The starting design was a 73-residue minibinder that laid its first helix across the surface loops of its target, feruloyl esterase C. Structures and changes in binding were all computed, not measured.

Target: MVSSKVFLGAILALGVQSPSSTRSSTTPGPTAVPNASAGCGKAPLSSGQKSINVNGRNRDYIIRVPNNYDRNRPYRLFFAFHWRGGSMNDVASGGTDGALWSYYGQQRVAEETAILVAPNGLGGGWANNGGEDVAFVDAMIAQIEDALCVNQQARFAMGFSYGGAMSYSLACSRPNVFRGVAVMSGGQLSGCSGGTSPVAYLGIHGVSDNVLGISGGRSLRDRFVANNGCTRINPQEPSAGSGQHVKTQYSGCRSGYPVTWLAFDGGHWPGAVDGGGESGARSYVPGEIYSFFRSVS

Starting binder: MRLNMRFRDLEFEIEAEPEDALDVADNLYSYLRRRGKEDMERAKTEAGAREVERRYERLLESVGGRLLEFRRR

Co-folded model of the target and the binder:
């Protein structure tokens, strides 16, 4: 009987002010997965075109929810940004290569482990005037994660050309939202607000790109080499006409913040293949992007 | 800079300033991907589909590669 009085402090520490409700021993077993979105457990949002109002303007995106979606499993979230004059439909369809190239090939290589999003730009681009395209991304994340089960530590952005610039801009302005980005044949076209924090960074660029020169791609990379604390080097790149690519994984980076540079013998295209040229269906690029994103999530 | 682009099966000329190179090249990439999708949908045999695939791989390489010339004004 004396020992129960000794535990008055423990009872008080267990919330004696609301004692019967402070210990929820009848609470269902822990269902919280760390970093899981509010959408976990809900009936899923369907795949297809969605619309959202952003500061008084309707914006559109296409979402692909995995087959056999499990409402209690937090998924990776991939944003795939189209190029100049492209569209969400171009990214979602995969063009000539169909589903083998949908979402830059992520539909093929992610094997139903990721929610895939193709946002639609304004006027075929990502000018990001006043941060409006970043605000669109914020709104999409809020809508998607309210409805779907997402791992909030596993959001990624990728894109080709203008879409690469938009992905870079997100790494600058949303370093605590995006775990990593993949920038294909990118440039500084969508701004870089902030741009002082580490983000896992994959750069992919053709050595003969005469649309957005590789020197611009190297400059985007070098920001994240510095931000991520990596050892600065001058990566080897393939000779024009070699049919090769060179993958450089930077050393000395902060744990969980890698930088990888992939230079290829080629021009301005996202679907590089060894031997030279472009093929969405046969490109090694989708696998390199997925492997990089998986490595930090 | 002036852009003069010619393809085997598609012939057109585009006159654009150097600052428009991105817009021209990326829109041509879009056009070829969309035309390739349409041609794949019309292919009736496996051999025909492979021929469409190879044709558009060569055309897409041309858009981003050495077959396109950009001239300075």
């Amino acid at each position: 009987m004396v020992s129960s009085k000794v535990f008055l402090g423990a009872i008080l520490a267990l919330g004696v002010q609301s004692p019967s409700s402070t210990r929820s021993s009848t609470t269902p077993g822990p269902t919280a997965v760390p970093n899981a979105s509010a959408g976990c457990g809900k009936a899923p949002l369907s795949s297809g075109q969605k619309s959202i109002n952003v500061n008084g303007r309707n914006r559109d995106y296409i979402i692909r929810v995995p087959n056999n979606y499990d409402r209690n499993r937090p998924y990776r979230l991939f944003f795939a940004f189209h190029w100049r004059g492209g569209s969400m439909n171009d990214v979602a369809s995969g063009g000539t290569d169909g589903a083998l190239w949908s979402y830059y090939g992520q539909q093929r290589v992610a094997e139903e482990t990721a929610i895939l999003v193709a946002p639609n730009g304004l006027g075929g681009g990502w000018a990001n005037n006043g941060g409006e395209d970043v605000a669109f991304v914020d709104a999409m994340i809020a809508q998607i994660e309210d409805a779907l089960c997402v791992n909030q530590q596993a959001r990624f952005a990728m894109g080709f050309s203008y879409g690469g610039a938009m992905s870079y801009s997100l790494a600058c302005s949303r370093p605590n939202v995006f775990r990593g980005v993949a920038v294909m044949s990118g440039g500084q076209l969508s701004g870089c607000s902030g741009g002082t924090s580490p983000v896992a960074y994959l750069g992919i660029h053709g050595v003969s790109d005469n649309v957005l020169g590789i020197s611009g791609g190297r400059s985007l990379r070098d920001r994240f080499v510095a931000n991520n604390g990596c050892t600065r080097i001058n990566p080897q790149e393939p000779s024009a006409g070699s049919g090769q690519h060179v993958k450089t994984q930077y050393s000395g980076c902060r744990s969980g913040y890698p930088v990888t540079w992939l230079a290829f013998d080629g021009g301005h295209w996202p679907g590089a293949v060894d031997g030279g040229g472009e093929s969405g269906a046969r490109s090694y690029v989708p696998g390199e992007i997925y492997s990089f994103f998986r490595s930090v999530s | 800079m002036r852009l003069n682009m010619r393809f085997r099966d598609l012939e057109f000329e585009i006159e654009a300033e150097p600052e428009d190179a991105l817009d021209v090249a990326d829109n041509l990439y879009s056009y070829l991907r969309r035309r390739g999708k349409e041609d794949m949908e019309r292919a009736k045999t496996e051999a025909g589909a492979r021929e469409v695939e190879r044709r558009y791989e060569r055309l897409l390489e041309s858009v981003g590669g050495r077959l396109l010339e950009f001239r300075r004004r």

Along that helix, L22 and A25 rested against the target's V211, D26 hydrogen-bonded to the target's S161 and H268, and Y29 lay against the target's W83, F160 and P270. Further along, R33 formed salt bridges with the target's D97 and E278, and M40 touched the target's T96.

The first candidate was R66L, whose affinity was estimated to be far below that of the starting design. The arginine, on the binder's third strand, had only grazed the target's G241 and D265. With leucine the binder had no reliable placement, an effect those faint contacts did not explain.

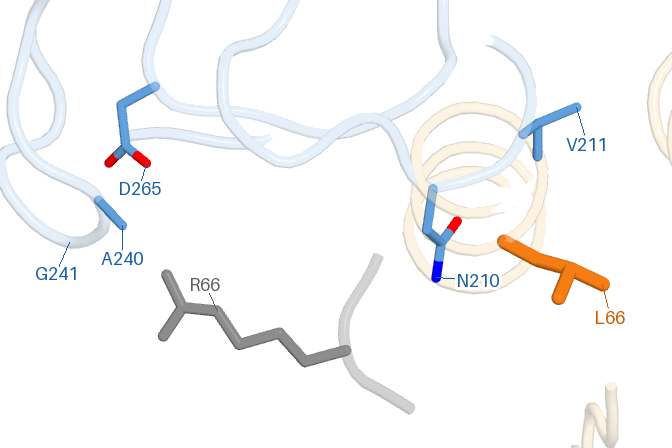
R66L overlaid on the earlier pose near the target's G241 and D265, with the old side chain gray, the new one orange and target residues blue. Dashes in these pictures mark polar contacts in a single prediction; the discussion ignores those that don't recur across predictions.

The G36S and K37R form was predicted to grip much less tightly. On the first helix, G36 had brushed the target's T96, and K37 had leaned on the target's S93 and G95. No dependable pose emerged. Either larger side chain might have crowded this loop.

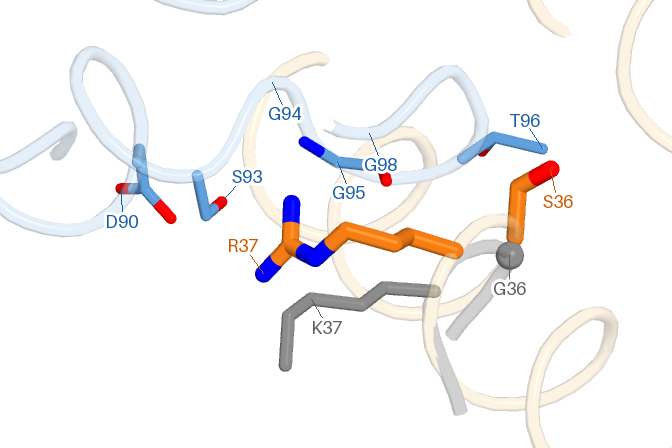
G36S and K37R overlaid on the earlier pose beside the target's S93, G95 and T96.

After S30L and G64R, modelled binding moved sharply downward. S30 had hydrogen-bonded to the target's W83, while G64, in a binder loop, had made a backbone hydrogen bond with the target's H268. Leucine lacks a hydroxyl and arginine is far bulkier than glycine, so either could have left the pose as uncertain as it was.

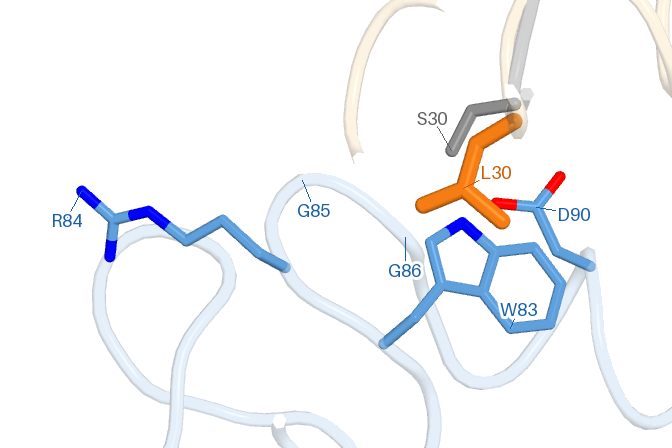
S30L overlaid on the earlier pose near the target's W83 and G85.

Under Y29W, predicted binding was greatly improved. The larger ring kept tyrosine's partners and also reached the target's W269 and E278, plausibly covering more of this aromatic patch. The pose shifted, bringing the binder's R2, R6 and F7 onto the target's N210, W269 and T96, respectively, while R34 and K37 gave up some contacts. This candidate became the running best.

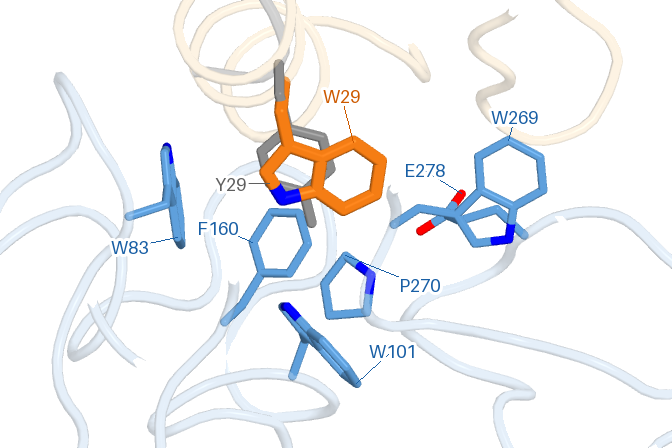
Y29W among the target's W83, F160, W269 and P270.

After R35H, the binder was expected to bind about as before. Both side chains at this helix position only skimmed the target's T96, suggesting a minor role at the interface. The binder's F7 and K37 lost contacts with that threonine at little apparent cost, and the edit was not kept.

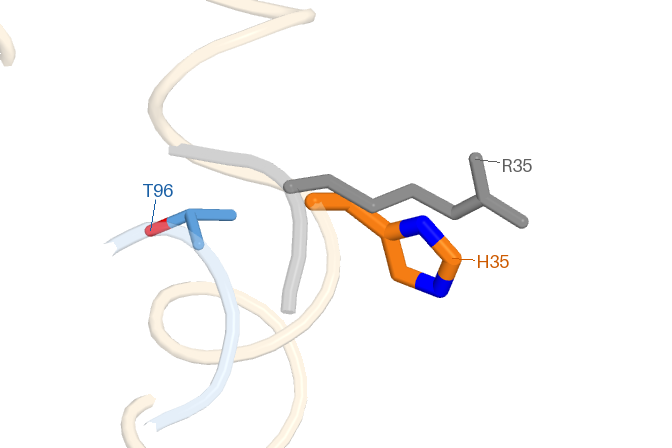
R35H beside the target's T96.

The affinity of the F7T and R33N variant was estimated to be close to that of the running best. N33 kept the backbone hydrogen bond to the target's T96 but lost arginine's salt bridges and its contact with the target's W83 and W101. On the first strand, position 7 traded contact with the target's T96 for a hydrogen bond to the target's E278, and the binder's K37 paired with the target's D97. These gains may have offset the losses. Neither edit was carried forward.

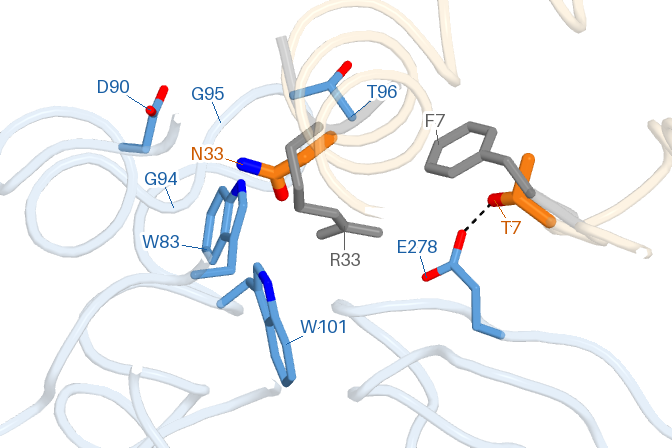
F7T and R33N near the target's W83, T96, W101 and E278.

The S30H form was predicted to hold the target far less tightly. Histidine gave up serine's hydrogen bond to the target's W83, instead pressing against that residue and bonding to the target's G85 backbone and D90. The new contacts evidently did not compensate, perhaps because the space suited a small side chain.

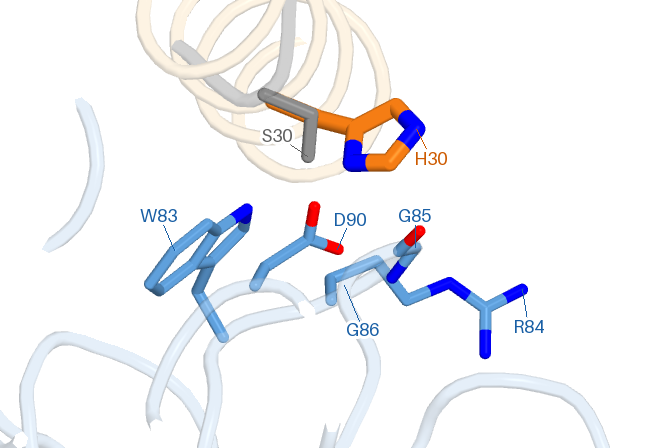
S30H beside the target's W83, G85 and D90.

With L22Q and D26Q, computed binding fell steeply. L22 had nestled against the target's R84, V211 and L212, and D26 had hydrogen-bonded to the target's S161, H268 and R84 backbone. The pair made a nonpolar contact polar and replaced a short, charged acceptor with a longer, neutral one. No trustworthy pose resulted, and their effects could not be separated.

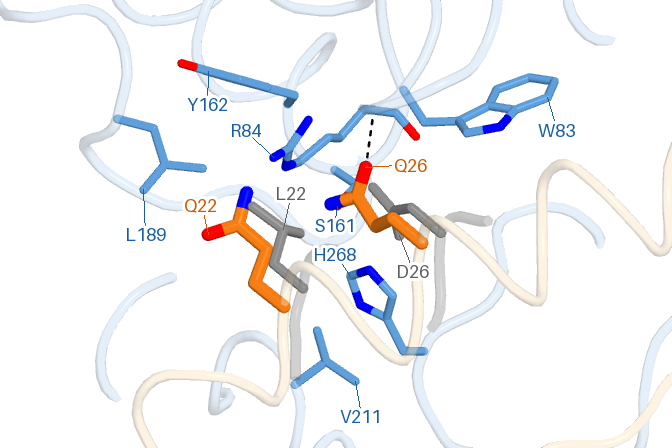
L22Q and D26Q near the target's R84, S161, V211 and H268.

Predicted binding under F7K and A21W was severely impaired. F7 had lain against the target's T96, while A21, on the first helix, had scarcely reached the target's V211. Tryptophan may have been too bulky there, or lysine a poor substitute for the ring, but the unresolved pose left this open.

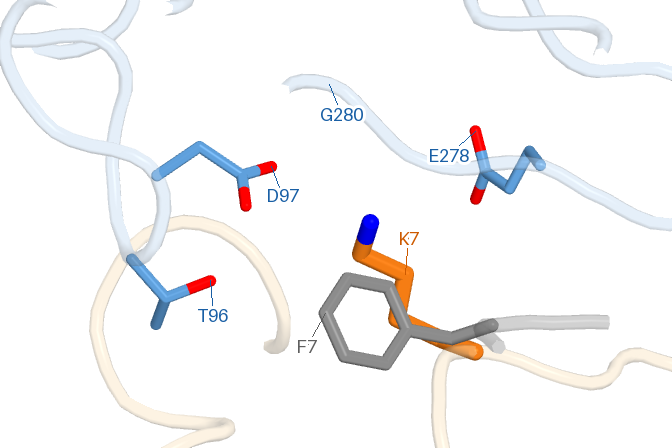
F7K near the target's T96, D97 and E278.

After F7R and S30T, the binder was expected to bind more loosely. R7 gained salt bridges with the target's D97 and E278, and T30 retained the hydrogen bond to the target's W83, although the binder's K37 lost its bond to the target's T96 backbone. Threonine's extra methyl group might have been unwelcome, but neither edit was isolated.

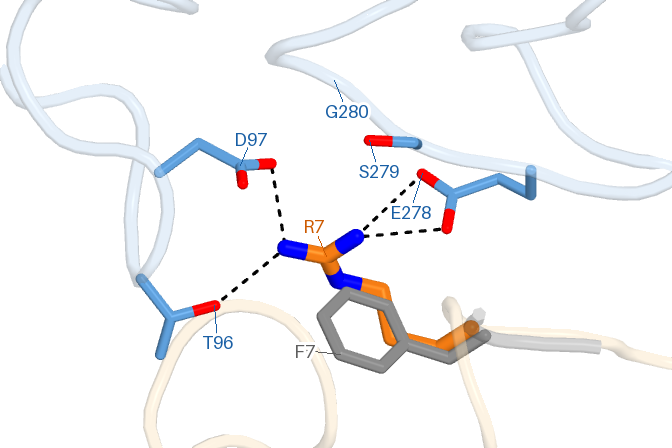
F7R near the target's T96, D97 and E278.

The A25L variant's affinity was estimated to be far lower than that of the running best, still the Y29W design. Alanine had sat directly against the target's V211, and with leucine the binder could not be placed reliably. The helix probably approached too closely here to admit a larger side chain.

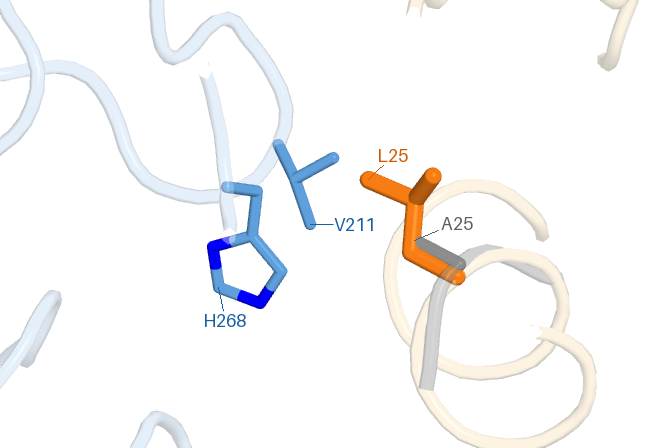
A25L overlaid on the earlier pose beside the target's V211 and H268.

The W29Y and M40A form was predicted to grip more tightly. The restored tyrosine let go of the target's W269 and E278 but hydrogen-bonded to the target's W101, and the binder's R33 settled against the target's G95. Neither methionine nor alanine at helix position 40 made steady contact in this comparison, which could not apportion the gain. This candidate became the running best.

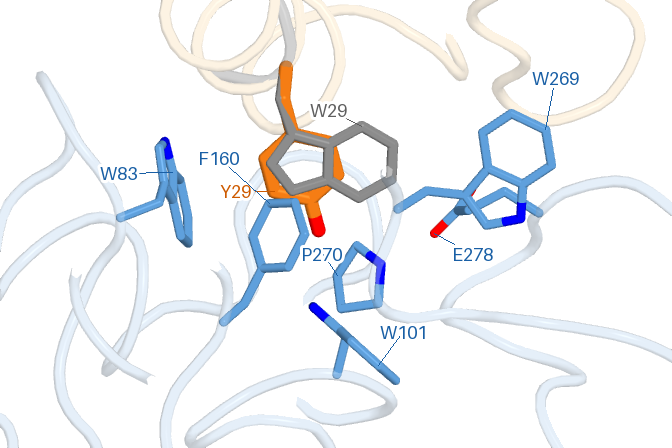
W29Y among the target's W83, W101, F160 and P270.

After M1Q, modelled binding dropped far below that of the running best. Methionine, at the start of the first strand, had rested on the target's N210. Glutamine is similar in length but polar, and the pose became uncertain, suggesting that a nonpolar side chain helped seat this end.

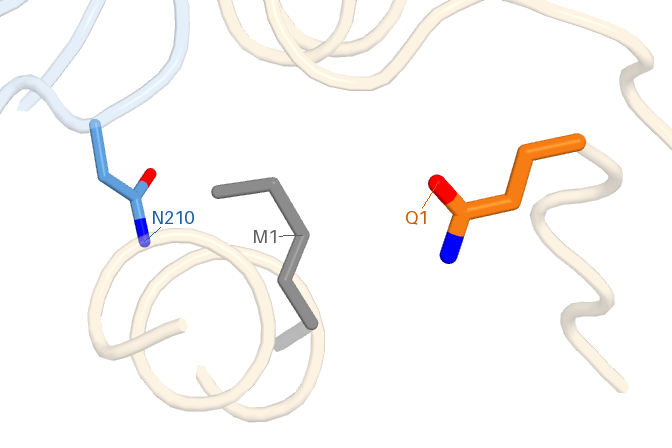
M1Q overlaid on the earlier pose beside the target's N210.

Under D26Y and K37Q, predicted binding was impaired. Y26 still hydrogen-bonded to the target's S161 but lost aspartate's bonds to the target's H268 and R84 backbone, along with contact with the target's W83. Q37 met the target's T96 just as lysine had. Position 26 was thus the likelier cause, though it was not changed alone.

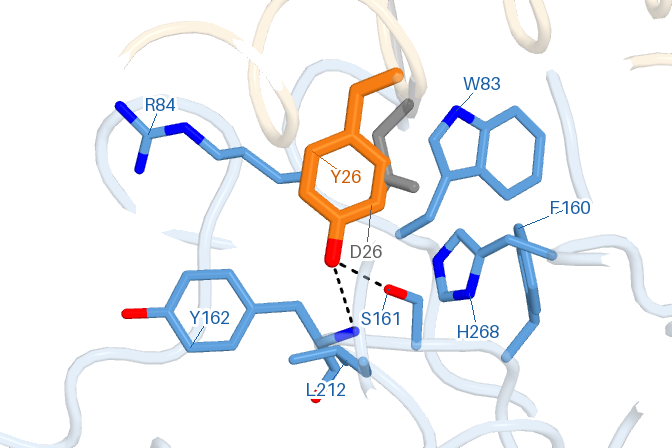
D26Y near the target's W83, R84, S161 and H268.

The best design overall was the one produced by W29Y and M40A: MRLNMRFRDLEFEIEAEPEDALDVADNLYSYLRRRGKEDAERAKTEAGAREVERRYERLLESVGGRLLEFRRR

Its interface was modelled with confidence, and its predicted binding far exceeded that of the start. Because position 29 had reverted, M40A was the only net change and so accounted for that difference. A40 made no steady target contact, so its benefit was presumably indirect, perhaps from removing the methionine that originally met the target's T96.

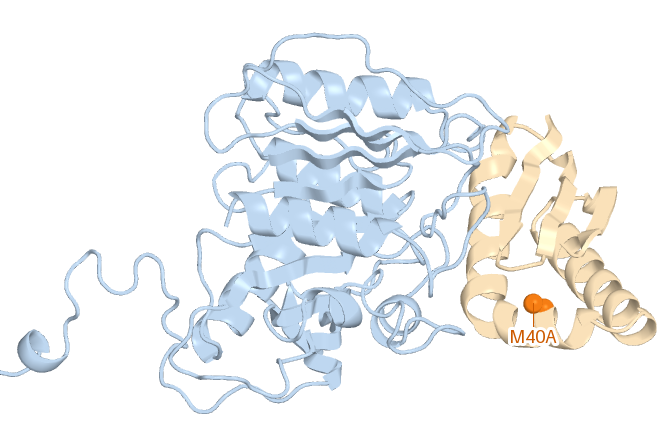
The whole final complex, with the target pale blue, the binder pale orange and the side chain that differs from the start as orange spheres.

The predictions favored a closely seated first helix. Its core was nonpolar L22 and small A25 against the target's V211, aspartate at 26 bonding to the target's S161 and H268, and an aromatic ring at 29 with serine at 30 against the target's W83. Tryptophan at 29 outperformed tyrosine alongside M40, but tyrosine with A40 did best. The predictions also favored keeping M1 against the target's N210 and retaining R66. The binder's R33 complemented the target's acidic D97 and E278, though it could be replaced when F7T came with it. The main things to avoid were bulk at binder positions 25 and 30, replacing D26 (tested only in pairs), and assuming that added hydrogen bonds or salt bridges would mean tighter predicted binding.